Designing a minibinder against a DUF985 domain-containing protein

The chemical problem at this site is to cover exposed proline and aromatic rings while also satisfying the charged side chains and backbone groups around them. The target is a DUF985 domain-containing protein from Bacteroidota, and the binder is a helical protein of 63 residues. All structures and outcomes here are computed predictions, not laboratory measurements.

Target sequence: MQKQNDYMKKDASYWIKELKLKPHPEGGHYVETYKSQVYASENEVAQCKNRQQCASLIYYLLNKDECSAFHRLQSDEIWLFHAGSSLNIYLIEPTGNLRIEKLGSQPDREENLQVFVPANTWFAAELNQKDSYGLMSCLVSPGFEWQQFELAEKNKLLQEFPKHTVLINRLCKEKIN

Starting binder: MDDRIVDRMNRKQLWKQLLKLLDRDDISDEEQERIVNVMQALRSGDASEEEAKELIKEILRRR

The starting binder uses two helices. On helix 2, W15 lies against target P25 and L151, while L19, L22 and D23 gather around target W146. Helix 3 follows target K22 through P25. Each variant is made from the running best and compared with it.

R43E is predicted to be unfavorable for binding. The binder's R43, on helix 3, hydrogen-bonds to the backbone of target P25 and E26 and rests against E26, L151 and K173. With glutamate, no reliable complex emerges, plausibly because it cannot donate those bonds and brings negative charge near target E26. R43 stays.

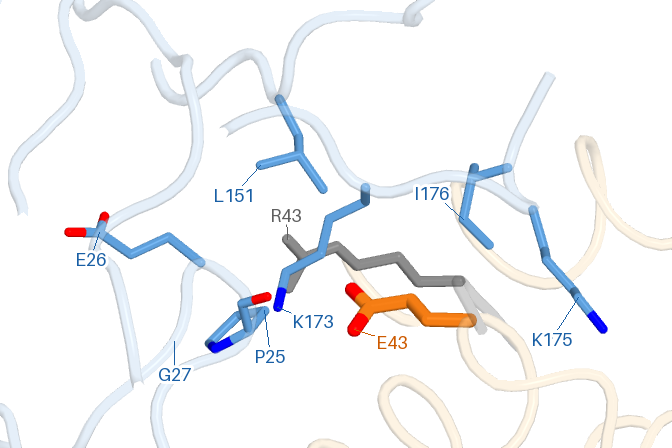
R43E near target P25, E26, L151 and K173, with the old side chain gray, the new one orange and target residues blue. Each close-up shows one of several predicted models, with close polar atoms joined by dashes; a bond that most other predictions lack is treated as absent in the text.

With L22M, the binder is predicted to hold the target more firmly. Both side chains touch target W146, so the contacts do not explain the gain, although flexible methionine may fit the indole ring more comfortably. This becomes the running best.

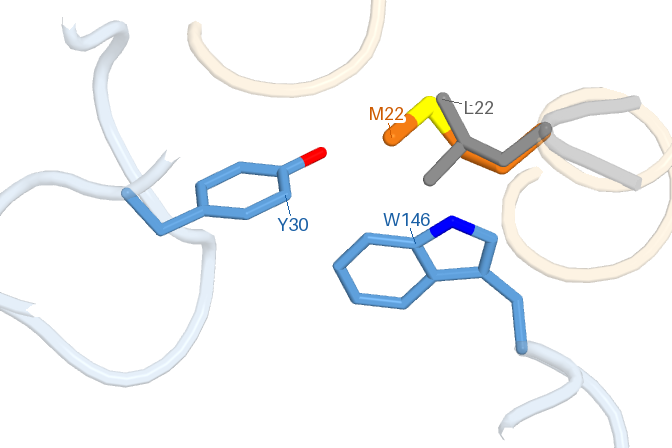
L22M beside target Y30 and W146.

Following Q32E + Q40R, the binder is expected to bind more strongly. Q32 hydrogen-bonds to target K22, whereas E32 forms a salt bridge with it and a hydrogen bond to Y30. Q40 bonds to the backbone of target H24; R40 also reaches the G28 backbone and lies along P23 and P25. Binder K12 loses touch with target E153. Either substitution could account for the gain, and both are kept.

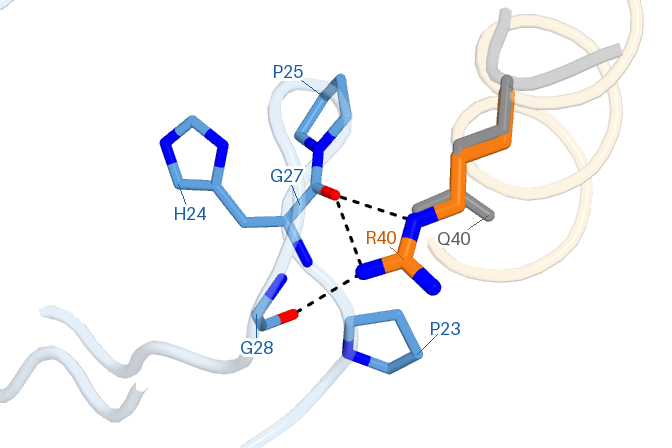
Q40R with target P23, H24, P25 and G28.

For L18Y, computed affinity increases relative to the running best. Neither residue at this helix 2 position contacts the target steadily, and binder L19 loses its contact with target F149, so the interface offers no clear explanation. Y18 is carried forward.

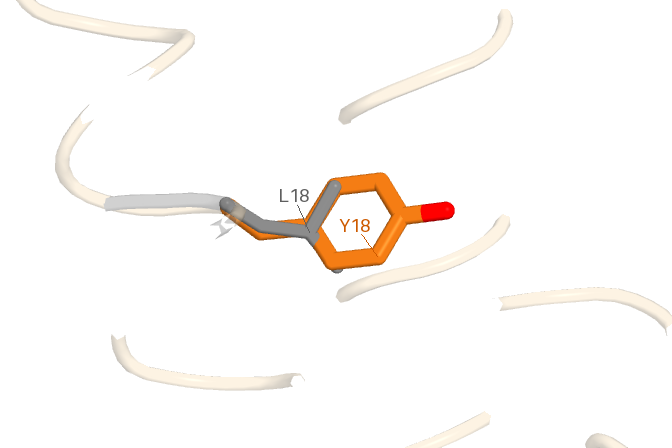
L18Y, with no target residue close enough to draw.

Given R11Q + D23Q + L42I, the binder is predicted to bind worse. Q23 still bonds to the backbone of target W146 but lacks the hydrogen bonds that D23 makes to Q147. The faint contacts of binder R11 and L42 with target K175 and I176 vanish, as do the contact of W15 with target I176 and the backbone bond of R43 to target K175. The cost may be shared, and the variant is dropped.

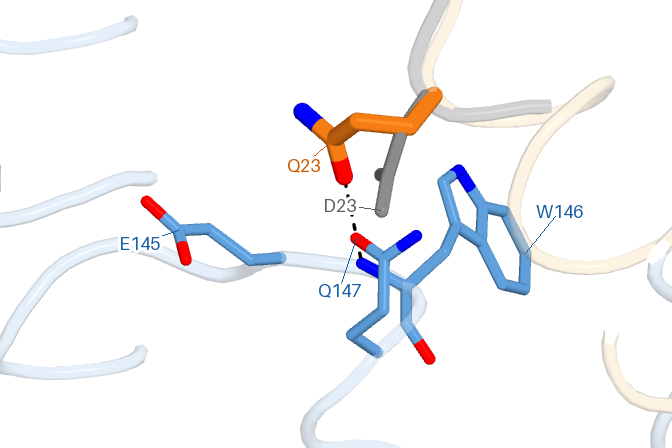
D23Q beside target E145, W146 and Q147.

R4E + L19Y + V36T is predicted to favor binding. The larger Y19 touches target F149 as well as W146, and T36 adds target H24 to the P23 and P25 that valine covers. Position 4 makes no steady contact either way. Binder W15 and Y18 gain target P25, and D29 pairs with target K22, while contacts with target E145, Q147 and I176 lapse. Fuller coverage of the rings may explain the gain, though no substitution is isolated. All three are kept.

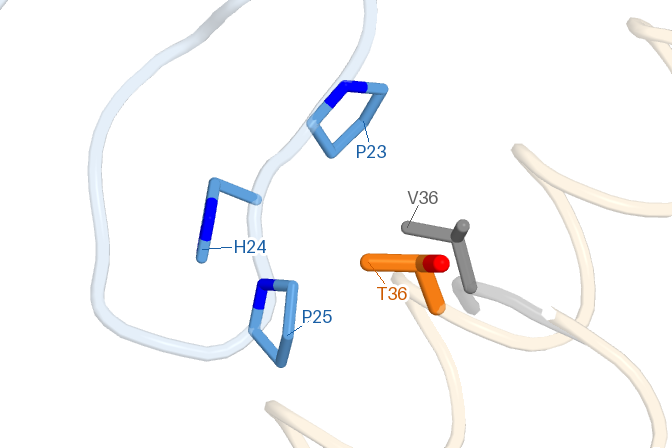
V36T against target P23, H24 and P25.

With K12E + E32D + R43L, the modelled hold on the target is far weaker, and no dependable pose remains. K12E removes a like charge near target K156, which ought to help. However, aspartate may be too short to reach target K22 and Y30, and leucine cannot replace the side-chain hydrogen bonds of R43, which by now bonds to the backbone of target A152 and C172. None is retained.

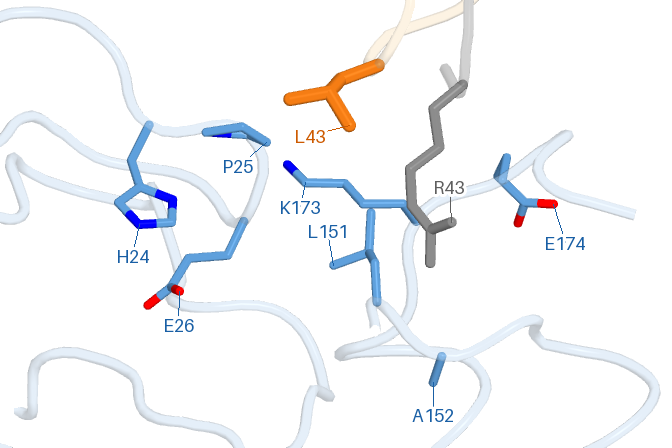
R43L near target E26, L151, A152 and E174.

Following Y19L + D29E + E32G, predicted binding is much weaker, and the binder's placement becomes uncertain. Glycine gives up the bonds of E32 to target K22 and Y30 and may loosen helix 3, while D29E lengthens the other acid paired with K22. Leucine at 19 offers less surface to target W146 and F149, but earlier designs tolerate it, so suspicion falls more on the other two. The running best stands.

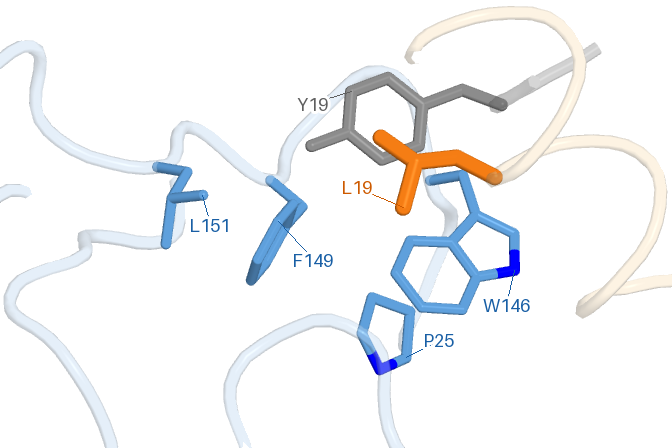
Y19L among target P25, W146, F149 and L151.

For I5E, computed affinity roughly matches the running best. Neither side chain at this helix 1 position steadily touches the target, which fits the lack of effect. It is not adopted here.

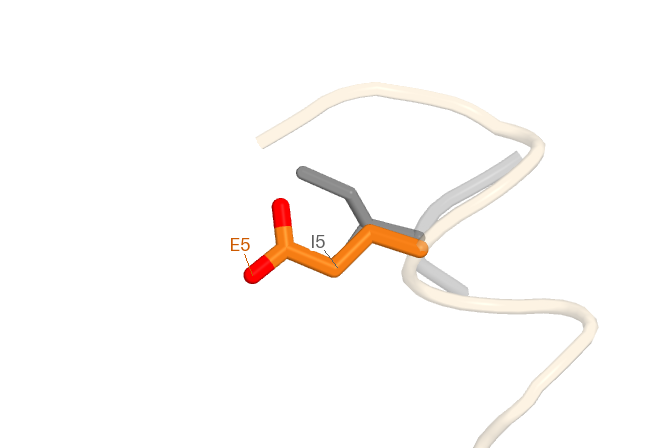
I5E, with no target residue within drawing range.

Given N10D + M22L, the binder is expected to bind no differently. Loop position 10 makes no steady contact, and leucine meets target W146 as methionine does. Binder W15, D23 and D29 lose links to target P25, W146 and K22, respectively, without evident cost. Methionine's earlier advantage may therefore depend on context. The running best keeps N10 and M22.

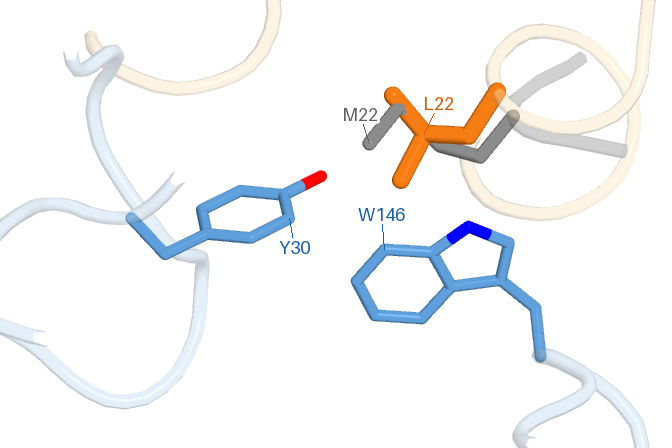
M22L beside target Y30 and W146.

M22Y is predicted to be strongly unfavorable for binding. Methionine sits against target W146, but tyrosine yields no credible complex. Since leucine also fits here, the likely problem is a rigid ring too bulky for the space. M22 stays.

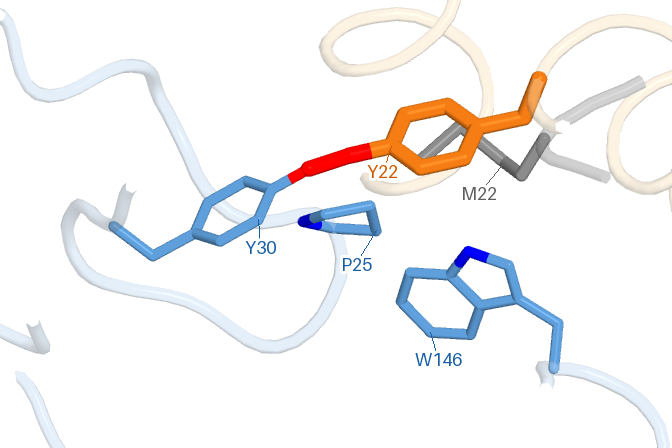
M22Y near target P25, Y30 and W146.

With K20R, the binder is expected to hold the target about as firmly. K20, on helix 2, has no steady partner at this stage, and arginine keeps the charge while only grazing target Q147. K20 remains.

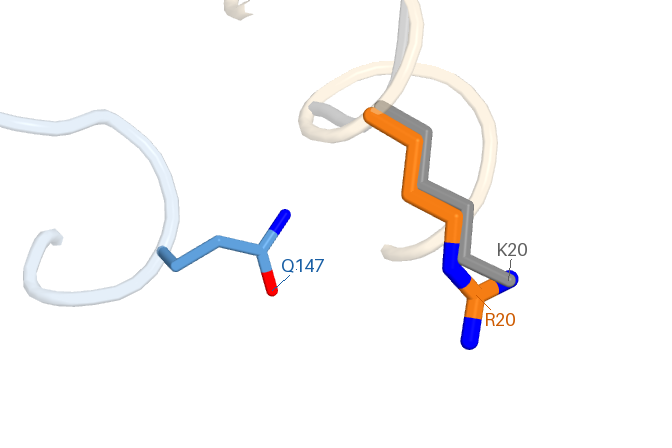
K20R near target Q147.

Following D23S + R40Y, modelled binding is far weaker, with no trustworthy pose. Serine may fall short of target W146, which D23 touches and hydrogen-bonds to. Tyrosine is unlikely to reproduce the bonds from R40 to the backbone of target H24 and G28, and may crowd P25 and G27. The effects cannot be separated, and both substitutions are discarded.

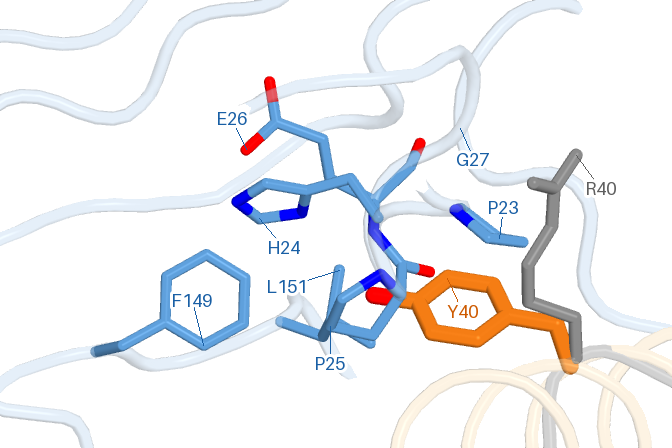
R40Y laid onto the earlier design's pose, near target H24, P25 and G27.

For Y19D + D23E, computed affinity falls far below the running best, and the binder finds no reliable position. Aspartate puts a charge where tyrosine covers target W146 and F149, probably a costly burial. The longer E23 may also disturb the bond that D23 makes to the W146 backbone. Neither is kept.

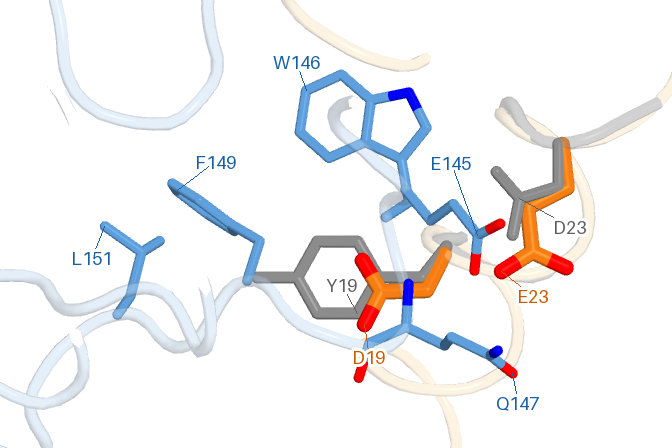
Y19D + D23E laid onto the earlier design's pose, near target E145, W146 and F149.

Given R40N, the binder is expected to bind worse. Arginine lies along target P25 and G27 and bonds to the H24 and G28 backbone, whereas asparagine merely brushes P23 through P25. This single substitution suggests that reach matters as well as polarity. R40 stays.

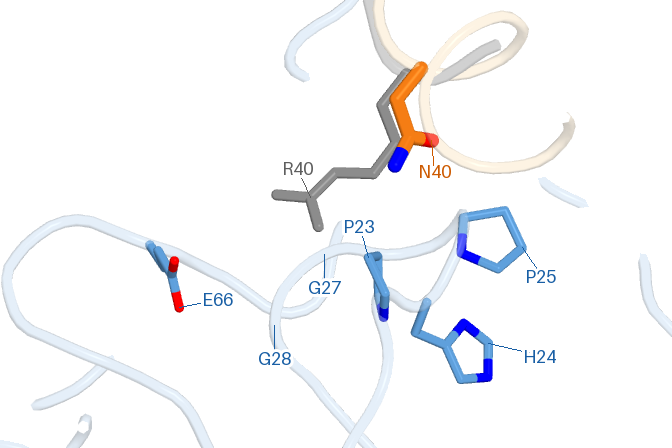
R40N with target P23, H24, P25 and G28.

K53R is predicted to be neutral for binding. It preserves the charge at a helix 4 position where neither residue has a steady target contact. The running best is unchanged.

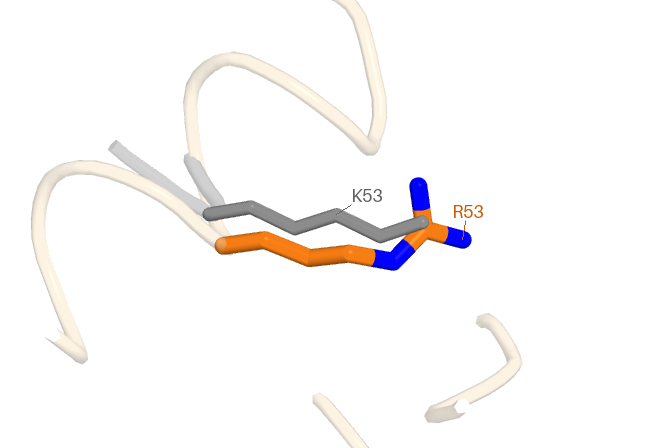
K53R, with no target residue near enough to show.

With I5E + D23N + E33T, the binder is predicted to hold the target more firmly. N23 stays against target W146 but loses the backbone hydrogen bond, T33 touches target P23 as glutamate does, and E5 has no steady contact. The contacts do not explain the gain. Since I5E alone is neutral, removing charge beside the target's rings at 23, 33 or both is a possible cause. All three are kept.

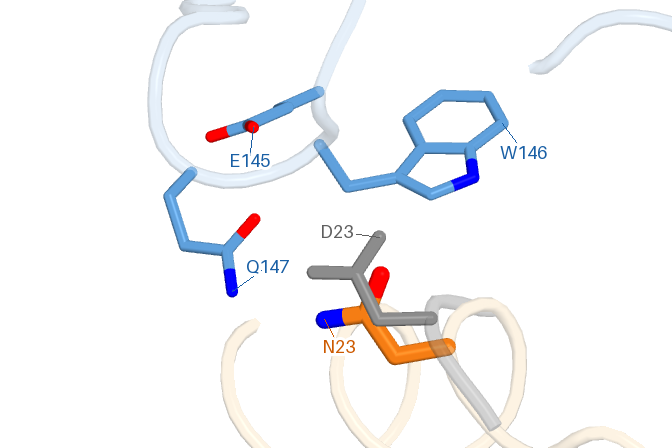
D23N beside target E145, W146 and Q147.

This design is the overall best, with a confidently modelled interface and predicted binding far better than at the start. It carries R4E + I5E + L18Y + L19Y + L22M + D23N + Q32E + E33T + V36T + Q40R.

Final binder: MDDEEVDRMNRKQLWKQYYKLMNRDDISDEEETRITNVMRALRSGDASEEEAKELIKEILRRR

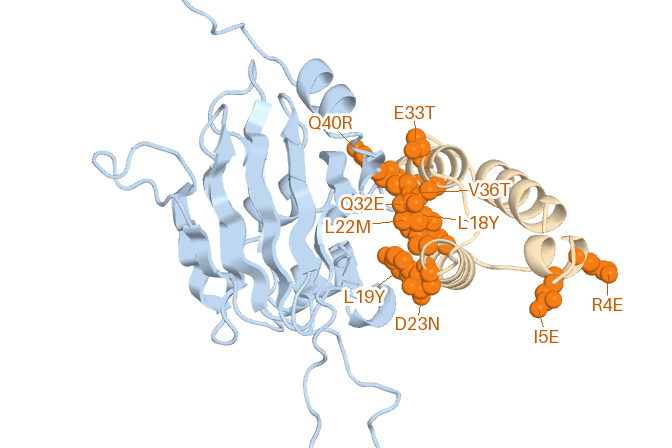
The final complex, with the target pale blue, the binder pale orange and side chains that differ from the start as orange spheres.

The predictions favor a binder that covers the target's rings and reaches its backbone with long hydrogen-bond donors. On helix 2, that means aromatic side chains at 15, 18 and 19 against target P25, L151, W146 and F149, with methionine or leucine at 22 and a compact polar residue such as asparagine at 23 beside W146. On helix 3, D29 and E32 pair with target K22, and threonines at 33 and 36 lie along target P23 through P25, though these preferences come from combined substitutions.

Arginine at binder positions 40 and 43 has the most direct support, with R40 bonding to the backbone of target G28 and R43 to that of A152 and C172. The predictions argue against asparagine at 40, glutamate at 43 and a bulky ring at 22. Less directly, they also discourage an acid at 19, a shortened side chain at 32, tyrosine at 40 and leucine at 43.